The target is an HxlR-type helix-turn-helix domain protein from the Bacteroidota/Chlorobiota group. Its binding site spans a helical surface rich in basic residues, adjoining strands and a proline-rich loop.

Target sequence: MNKNIKKDICVLDFAFQRIGGKYKGRILWALSKHTVMRYGELSREISDISTKMLTQTLRELEMDNLIHREMYPQVPPKVEYSLTKTGKELIPFIKYLVDWGYKKMAEENEN

Starting minibinder, 65 residues: SIERAAERLFGSEDQRERFYYIVWLAALGDDEQRREAREWLEMVRRRYGERADELYREVLRILRR

The binder meets the site mainly through its second and third helices. Each design is made from, and compared with, the best so far, called the incumbent. All structures and binding effects described here are computed, not measured.

## Design 1

Predicted affinity following D14E+Y48N turns out lower. Binder Asp14, in helix 2, forms a salt bridge with target Arg38, while Tyr48 in helix 3 has no steady partner. The variant cannot be placed reliably; the longer glutamate may suit that bridge poorly.

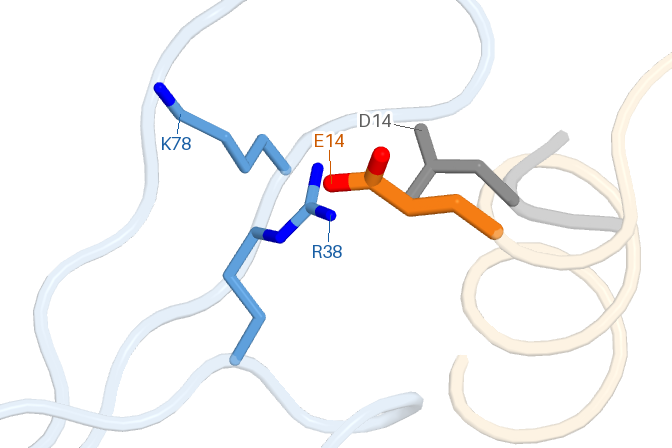
D14E overlaid on the earlier pose, with the old side chain gray, the new one orange, and target Arg38 and Lys78 blue. The close-ups each come from a single predicted structure, whose polar contacts are dashed; some don't hold up in repeat predictions, and the text doesn't count them.

## Design 2

Under Q33L+R47K, computed affinity moves sharply upward, and both helix 3 substitutions are carried forward. Binder Leu33 rests against target Arg59 where glutamine made a hydrogen bond, and binder Lys47 lies against target Val75, which arginine only grazed. Better nonpolar packing may explain the gain, although neither substitution is isolated.

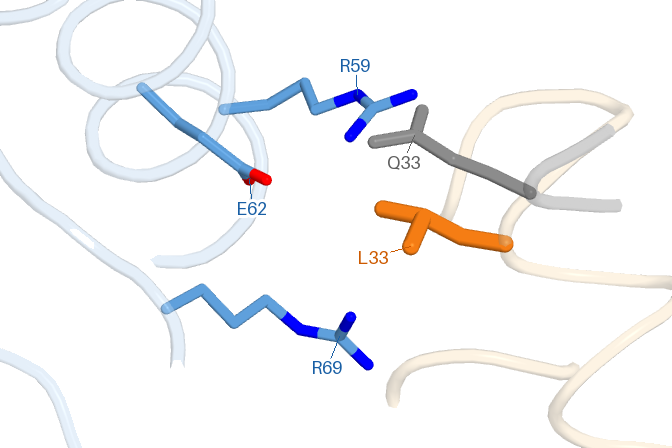
Q33L beside target Arg59, Glu62 and Arg69.

## Design 3

With F19M+E32I, the binder is predicted to bind far less tightly. In the incumbent, Phe19 contacts target Pro76 and Glu32 pairs with target Arg59. Removing the ring, the charge or both may be why no dependable pose emerges.

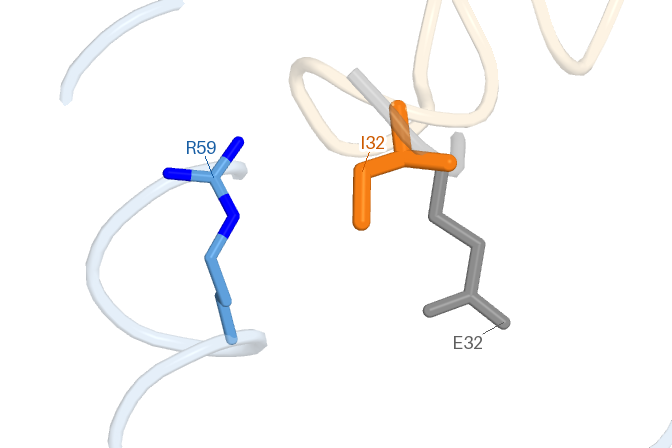
E32I beside target Arg59.

## Design 4

The change F10R+E36H leaves the modelled hold much looser, with no reliable placement. The incumbent's loop residue Phe10 touches target Pro76, while its Glu36 forms a salt bridge with target Arg69 and meets Met71. Adding a cation while removing an anion plausibly suits this basic site poorly.

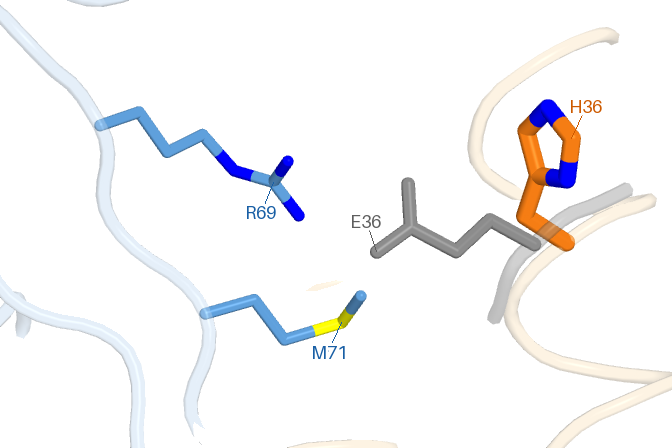
E36H overlaid on the earlier pose, near target Arg69 and Met71.

## Design 5

With E17K+I22L introduced, predicted affinity falls steeply and the pose becomes uncertain. In binder helix 2, Glu17 pairs with target Arg44 and Ile22 sits against target Pro77. Lysine would turn that attraction into repulsion, a likely contributor.

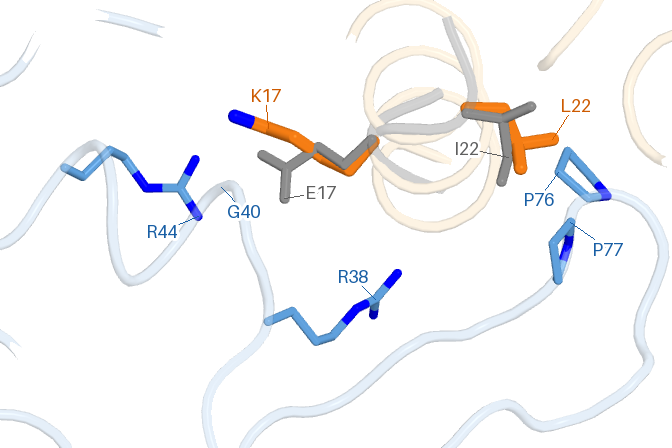
E17K+I22L overlaid on the earlier pose, near target Arg44 and Pro77.

## Design 6

Carrying Q15E+R18L, the binder is greatly impaired in computed binding and lacks a clear pose. Its Gln15 only brushes target Pro76, but its Arg18 lies along target Pro76, Pro77 and Lys78, hydrogen bonding to Gln74 and the Pro76 backbone. A leucine side chain cannot supply these bonds, which may account for the loss.

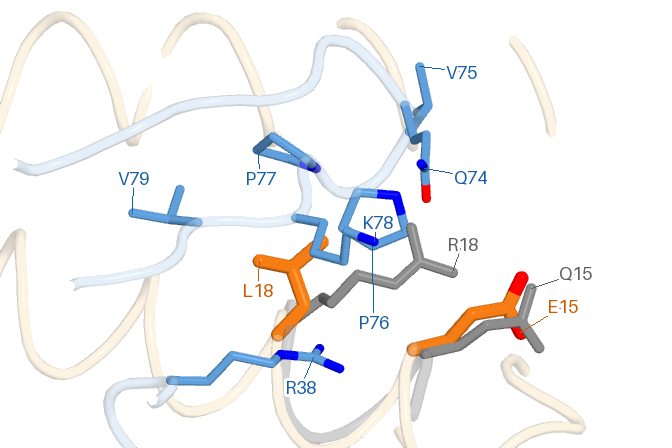
Q15E+R18L overlaid on the earlier pose, near target Gln74, Pro76 and Lys78.

## Design 7

Predicted affinity following R18S+Y21R turns out far lower, and no trustworthy pose is found. Binder Tyr21 nestles among target Tyr39, Val79 and Tyr81, hydrogen bonding to Arg69 and Tyr81. Arginine would bring positive charge into this patch, while serine is probably too short to replace binder Arg18.

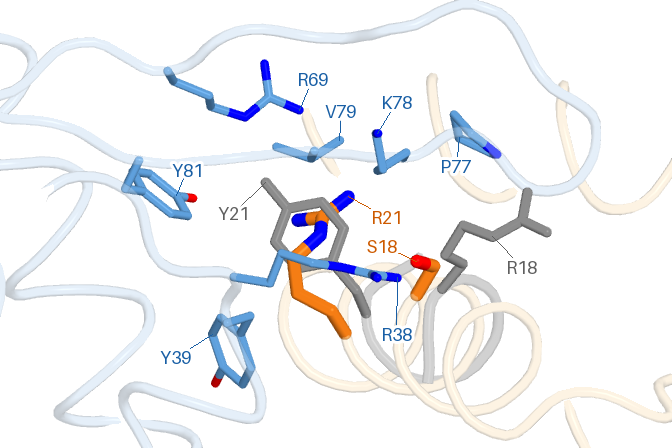
R18S+Y21R overlaid on the earlier pose, near target Tyr39, Arg69 and Tyr81.

## Design 8

Under E17D+K47R, computed affinity moves sharply downward. Binder Asp17 keeps the bridge to target Arg44 and adds contact with Gly40, and the restored binder Arg47 still meets target Val75. Among other shifts, binder Tyr21 loses its bond to target Arg69 and its packing against Tyr81, suggesting a less favorable seating of helix 2.

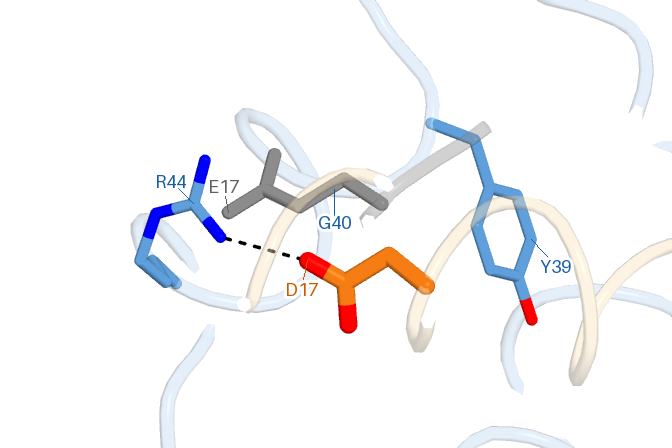
E17D beside target Tyr39, Gly40 and Arg44.

## Design 9

With E17N+I22F, the binder is expected to bind far less tightly, and its position is unresolved. Asparagine lacks the charge with which binder Glu17 engages target Arg44, and phenylalanine may be too bulky for the place binder Ile22 occupies against target Pro77.

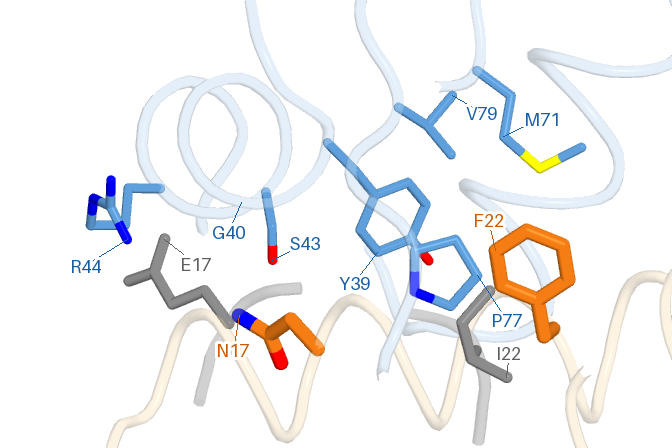
E17N+I22F near target Arg44, Met71 and Pro77.

## Design 10

The change Q15W+W24F makes the predicted hold much looser. Binder Gln15 skims target Pro76, and binder Trp24 leans on target Thr51. Crowding at the first position or altered packing at the second is possible, but without a dependable pose the cause stays open.

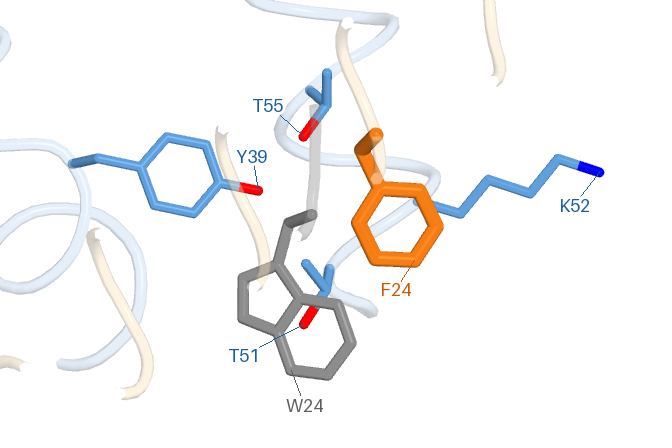
W24F near target Tyr39, Thr51 and Lys52.

## Design 11

With R18Q+L28V introduced, modelled affinity falls steeply and no convincing pose remains. Binder Arg18 lines the target's proline-rich loop, and binder Leu28 covers target Thr51, Lys52 and Thr55. Both replacements are shorter and may fail to reach these surfaces.

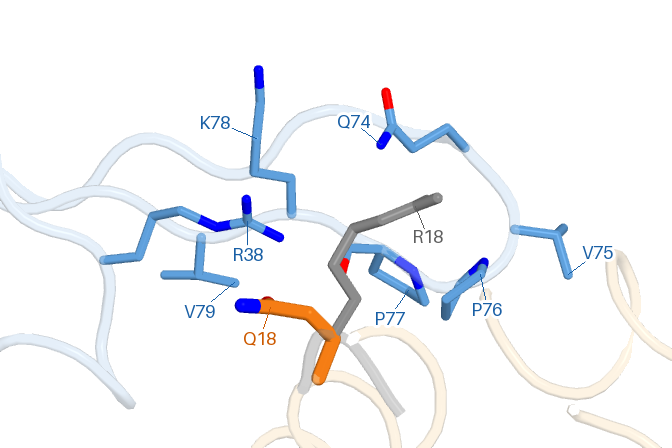
R18Q near target Gln74, Pro76, Pro77 and Lys78.

## Design 12

Carrying W24R+L28Y, the binder is improved in predicted binding and becomes the incumbent. Its Arg24 retains tryptophan's contact with target Thr51 and adds Tyr39. Its Tyr28 keeps leucine's packing partners and gains a backbone hydrogen bond with target Gln56, while its Asp30 settles against target Arg59. Broader coverage may underlie the pair's benefit.

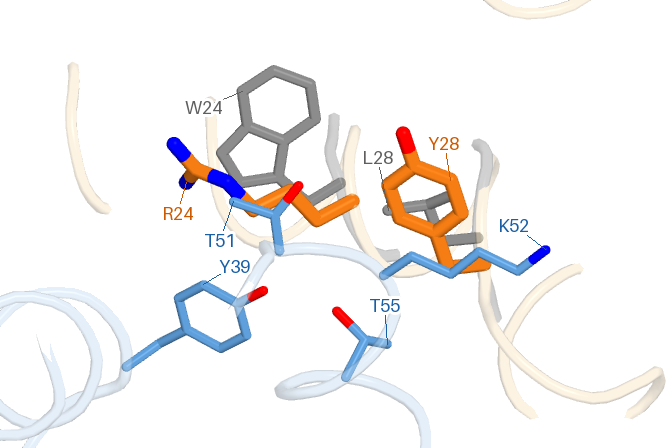
W24R+L28Y beside target Tyr39, Thr51, Lys52 and Thr55.

## Design 13

Computed affinity following R18W+I22L turns out lower. Binder Leu22 preserves the contact with target Pro77, and binder Trp18 still covers the target loop, also touching its Gln74. Arginine's hydrogen bond to the target Pro76 backbone disappears, perhaps outweighing relief from the like charge of target Arg38.

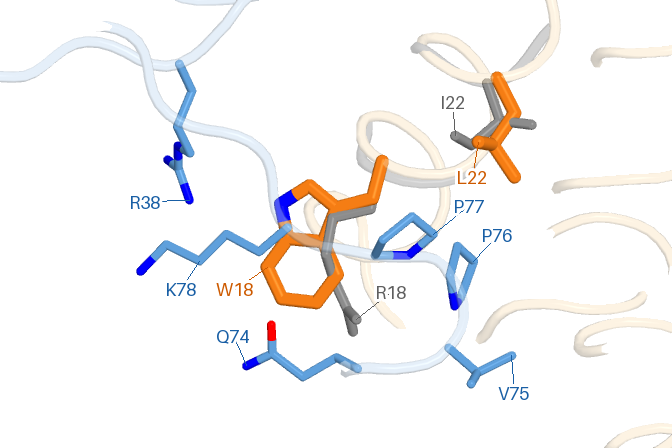
R18W+I22L near target Arg38, Gln74, Pro76 and Pro77.

## Design 14

Under R24N+R46E, predicted affinity hardly moves, and the incumbent stays. Binder Asn24 keeps target Tyr39 but gives up Thr51, while binder position 46 has no steady partner before or after. Arginine therefore seems dispensable at both positions.

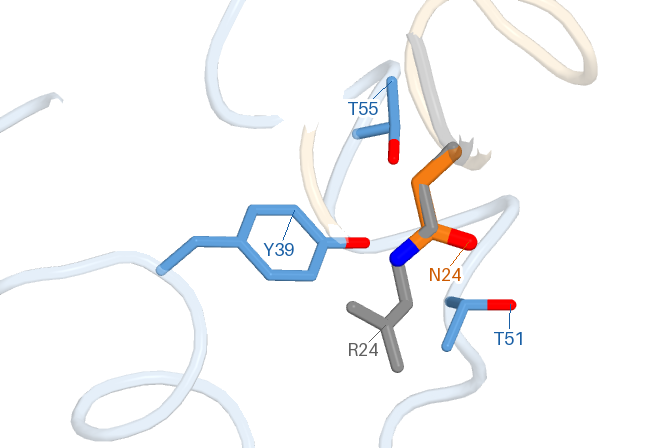
R24N near target Tyr39, Thr51 and Thr55.

## Design 15

With R18Y+E36T, the binder is predicted to bind far less tightly and cannot be positioned with confidence. Threonine cannot reproduce the salt bridge from binder Glu36 to target Arg69, and tyrosine may miss the bond from binder Arg18 to the target Pro76 backbone. Either loss could contribute.

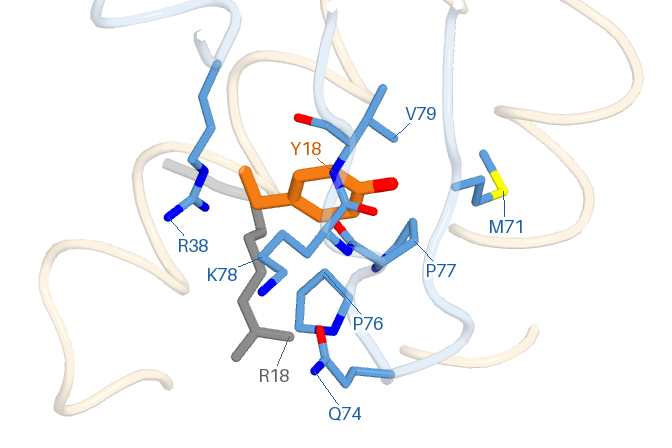
R18Y overlaid on the earlier pose, near target Pro76, Pro77 and Lys78.

## Design 16

The change L33M+V44M loosens the modelled hold. Binder Met33 retains target Arg59, and binder Met44 reaches target Val75 as well as the original Pro76. However, binder Tyr21, Asp30 and Glu36 lose packing against target Tyr81, Arg59 and Met71, respectively, so the longer side chains may disturb the fit.

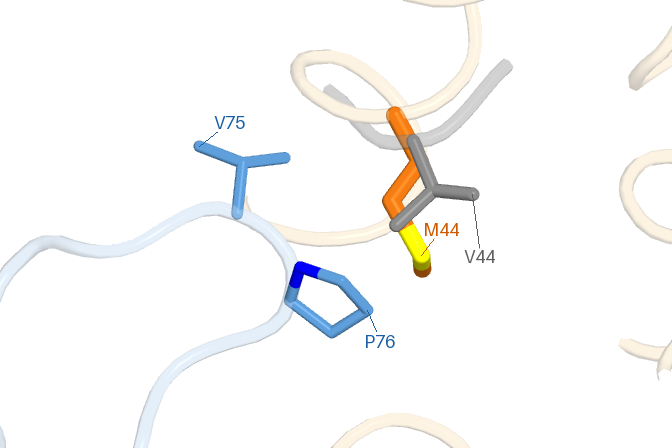
V44M beside target Val75 and Pro76.

## Design 17

With V44W+K47M introduced, expected affinity falls. Binder Trp44 loses valine's contact with target Pro76, and binder Met47 only grazes target Val75, without lysine's hydrogen bond to its backbone. Binder Trp40 also trades target Met71 and Pro73 for Pro76, possibly in response to the added bulk.

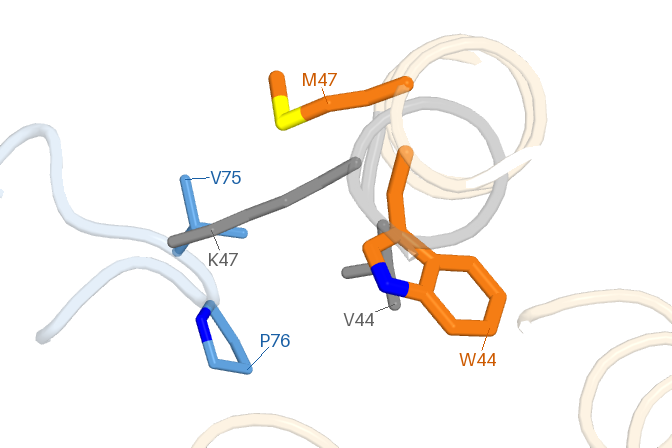
V44W+K47M near target Val75 and Pro76.

## Design 18

Carrying F19N+I22L, the binder is greatly impaired in predicted binding, with no reliable pose. The incumbent's Phe19 and Ile22 cover target Pro76 and Pro77. Because leucine preserves the latter contact in design 13, exchanging the aromatic ring for a small polar amide is the likelier cause.

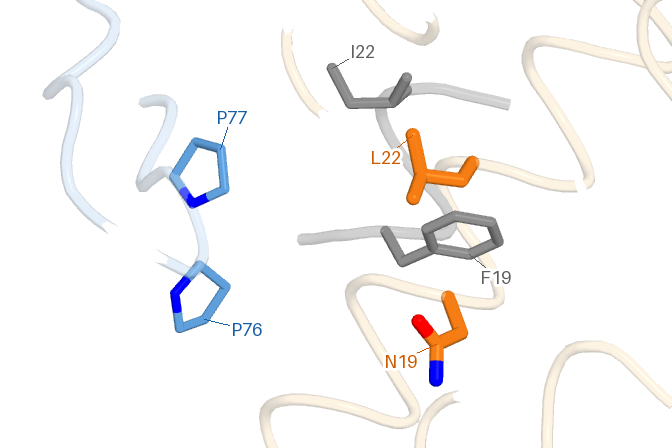
F19N+I22L near target Pro76 and Pro77.

## The resulting interface

The best overall is design 12, which carries W24R+L28Y+Q33L+R47K and is predicted to bind far better than the starting design, with a confidently modelled interface.

Final sequence: SIERAAERLFGSEDQRERFYYIVRLAAYGDDELRREAREWLEMVRRKYGERADELYREVLRILRR

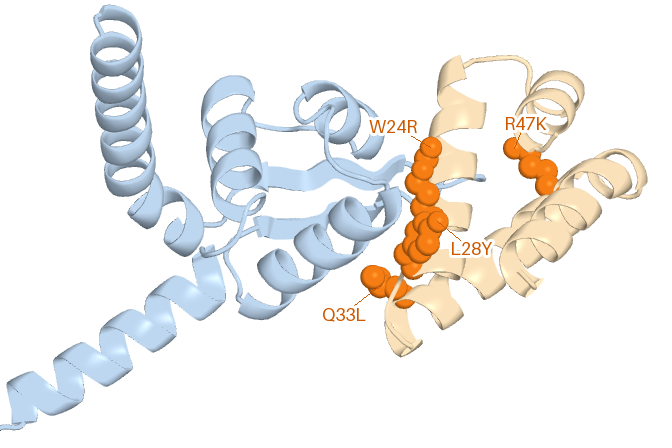
The final complex, with the target pale blue, the binder pale orange and side chains that differ from the start as orange spheres.

Since substitutions come in pairs, preferences at single positions remain inferences. The predictions favor enclosing the target's proline-rich loop with nonpolar binder residues: Phe10, Phe19, Ile22, Trp40 and a compact Val44. Binder Arg18 and Lys47 add long side chains that both lie against this loop and donate hydrogen bonds to its backbone. Binder Tyr21 supplies a ring and hydroxyl for the target strands, binder Tyr28 covers the helical surface, and binder Leu33 meets target Arg59. Binder position 24 appears to accept either arginine or asparagine.

The predictions also favor acidic binder residues opposite the target's arginines: Asp14 for Arg38, Glu17 for Arg44, Asp30 and Glu32 for Arg59, and Glu36 for Arg69. They disfavor designs that neutralize or reverse these charges where tested, alter side-chain length at binder positions 14 or 17, replace binder Arg18 or the rings at 10, 19 and 21, or add bulk at binder positions 22 and 44.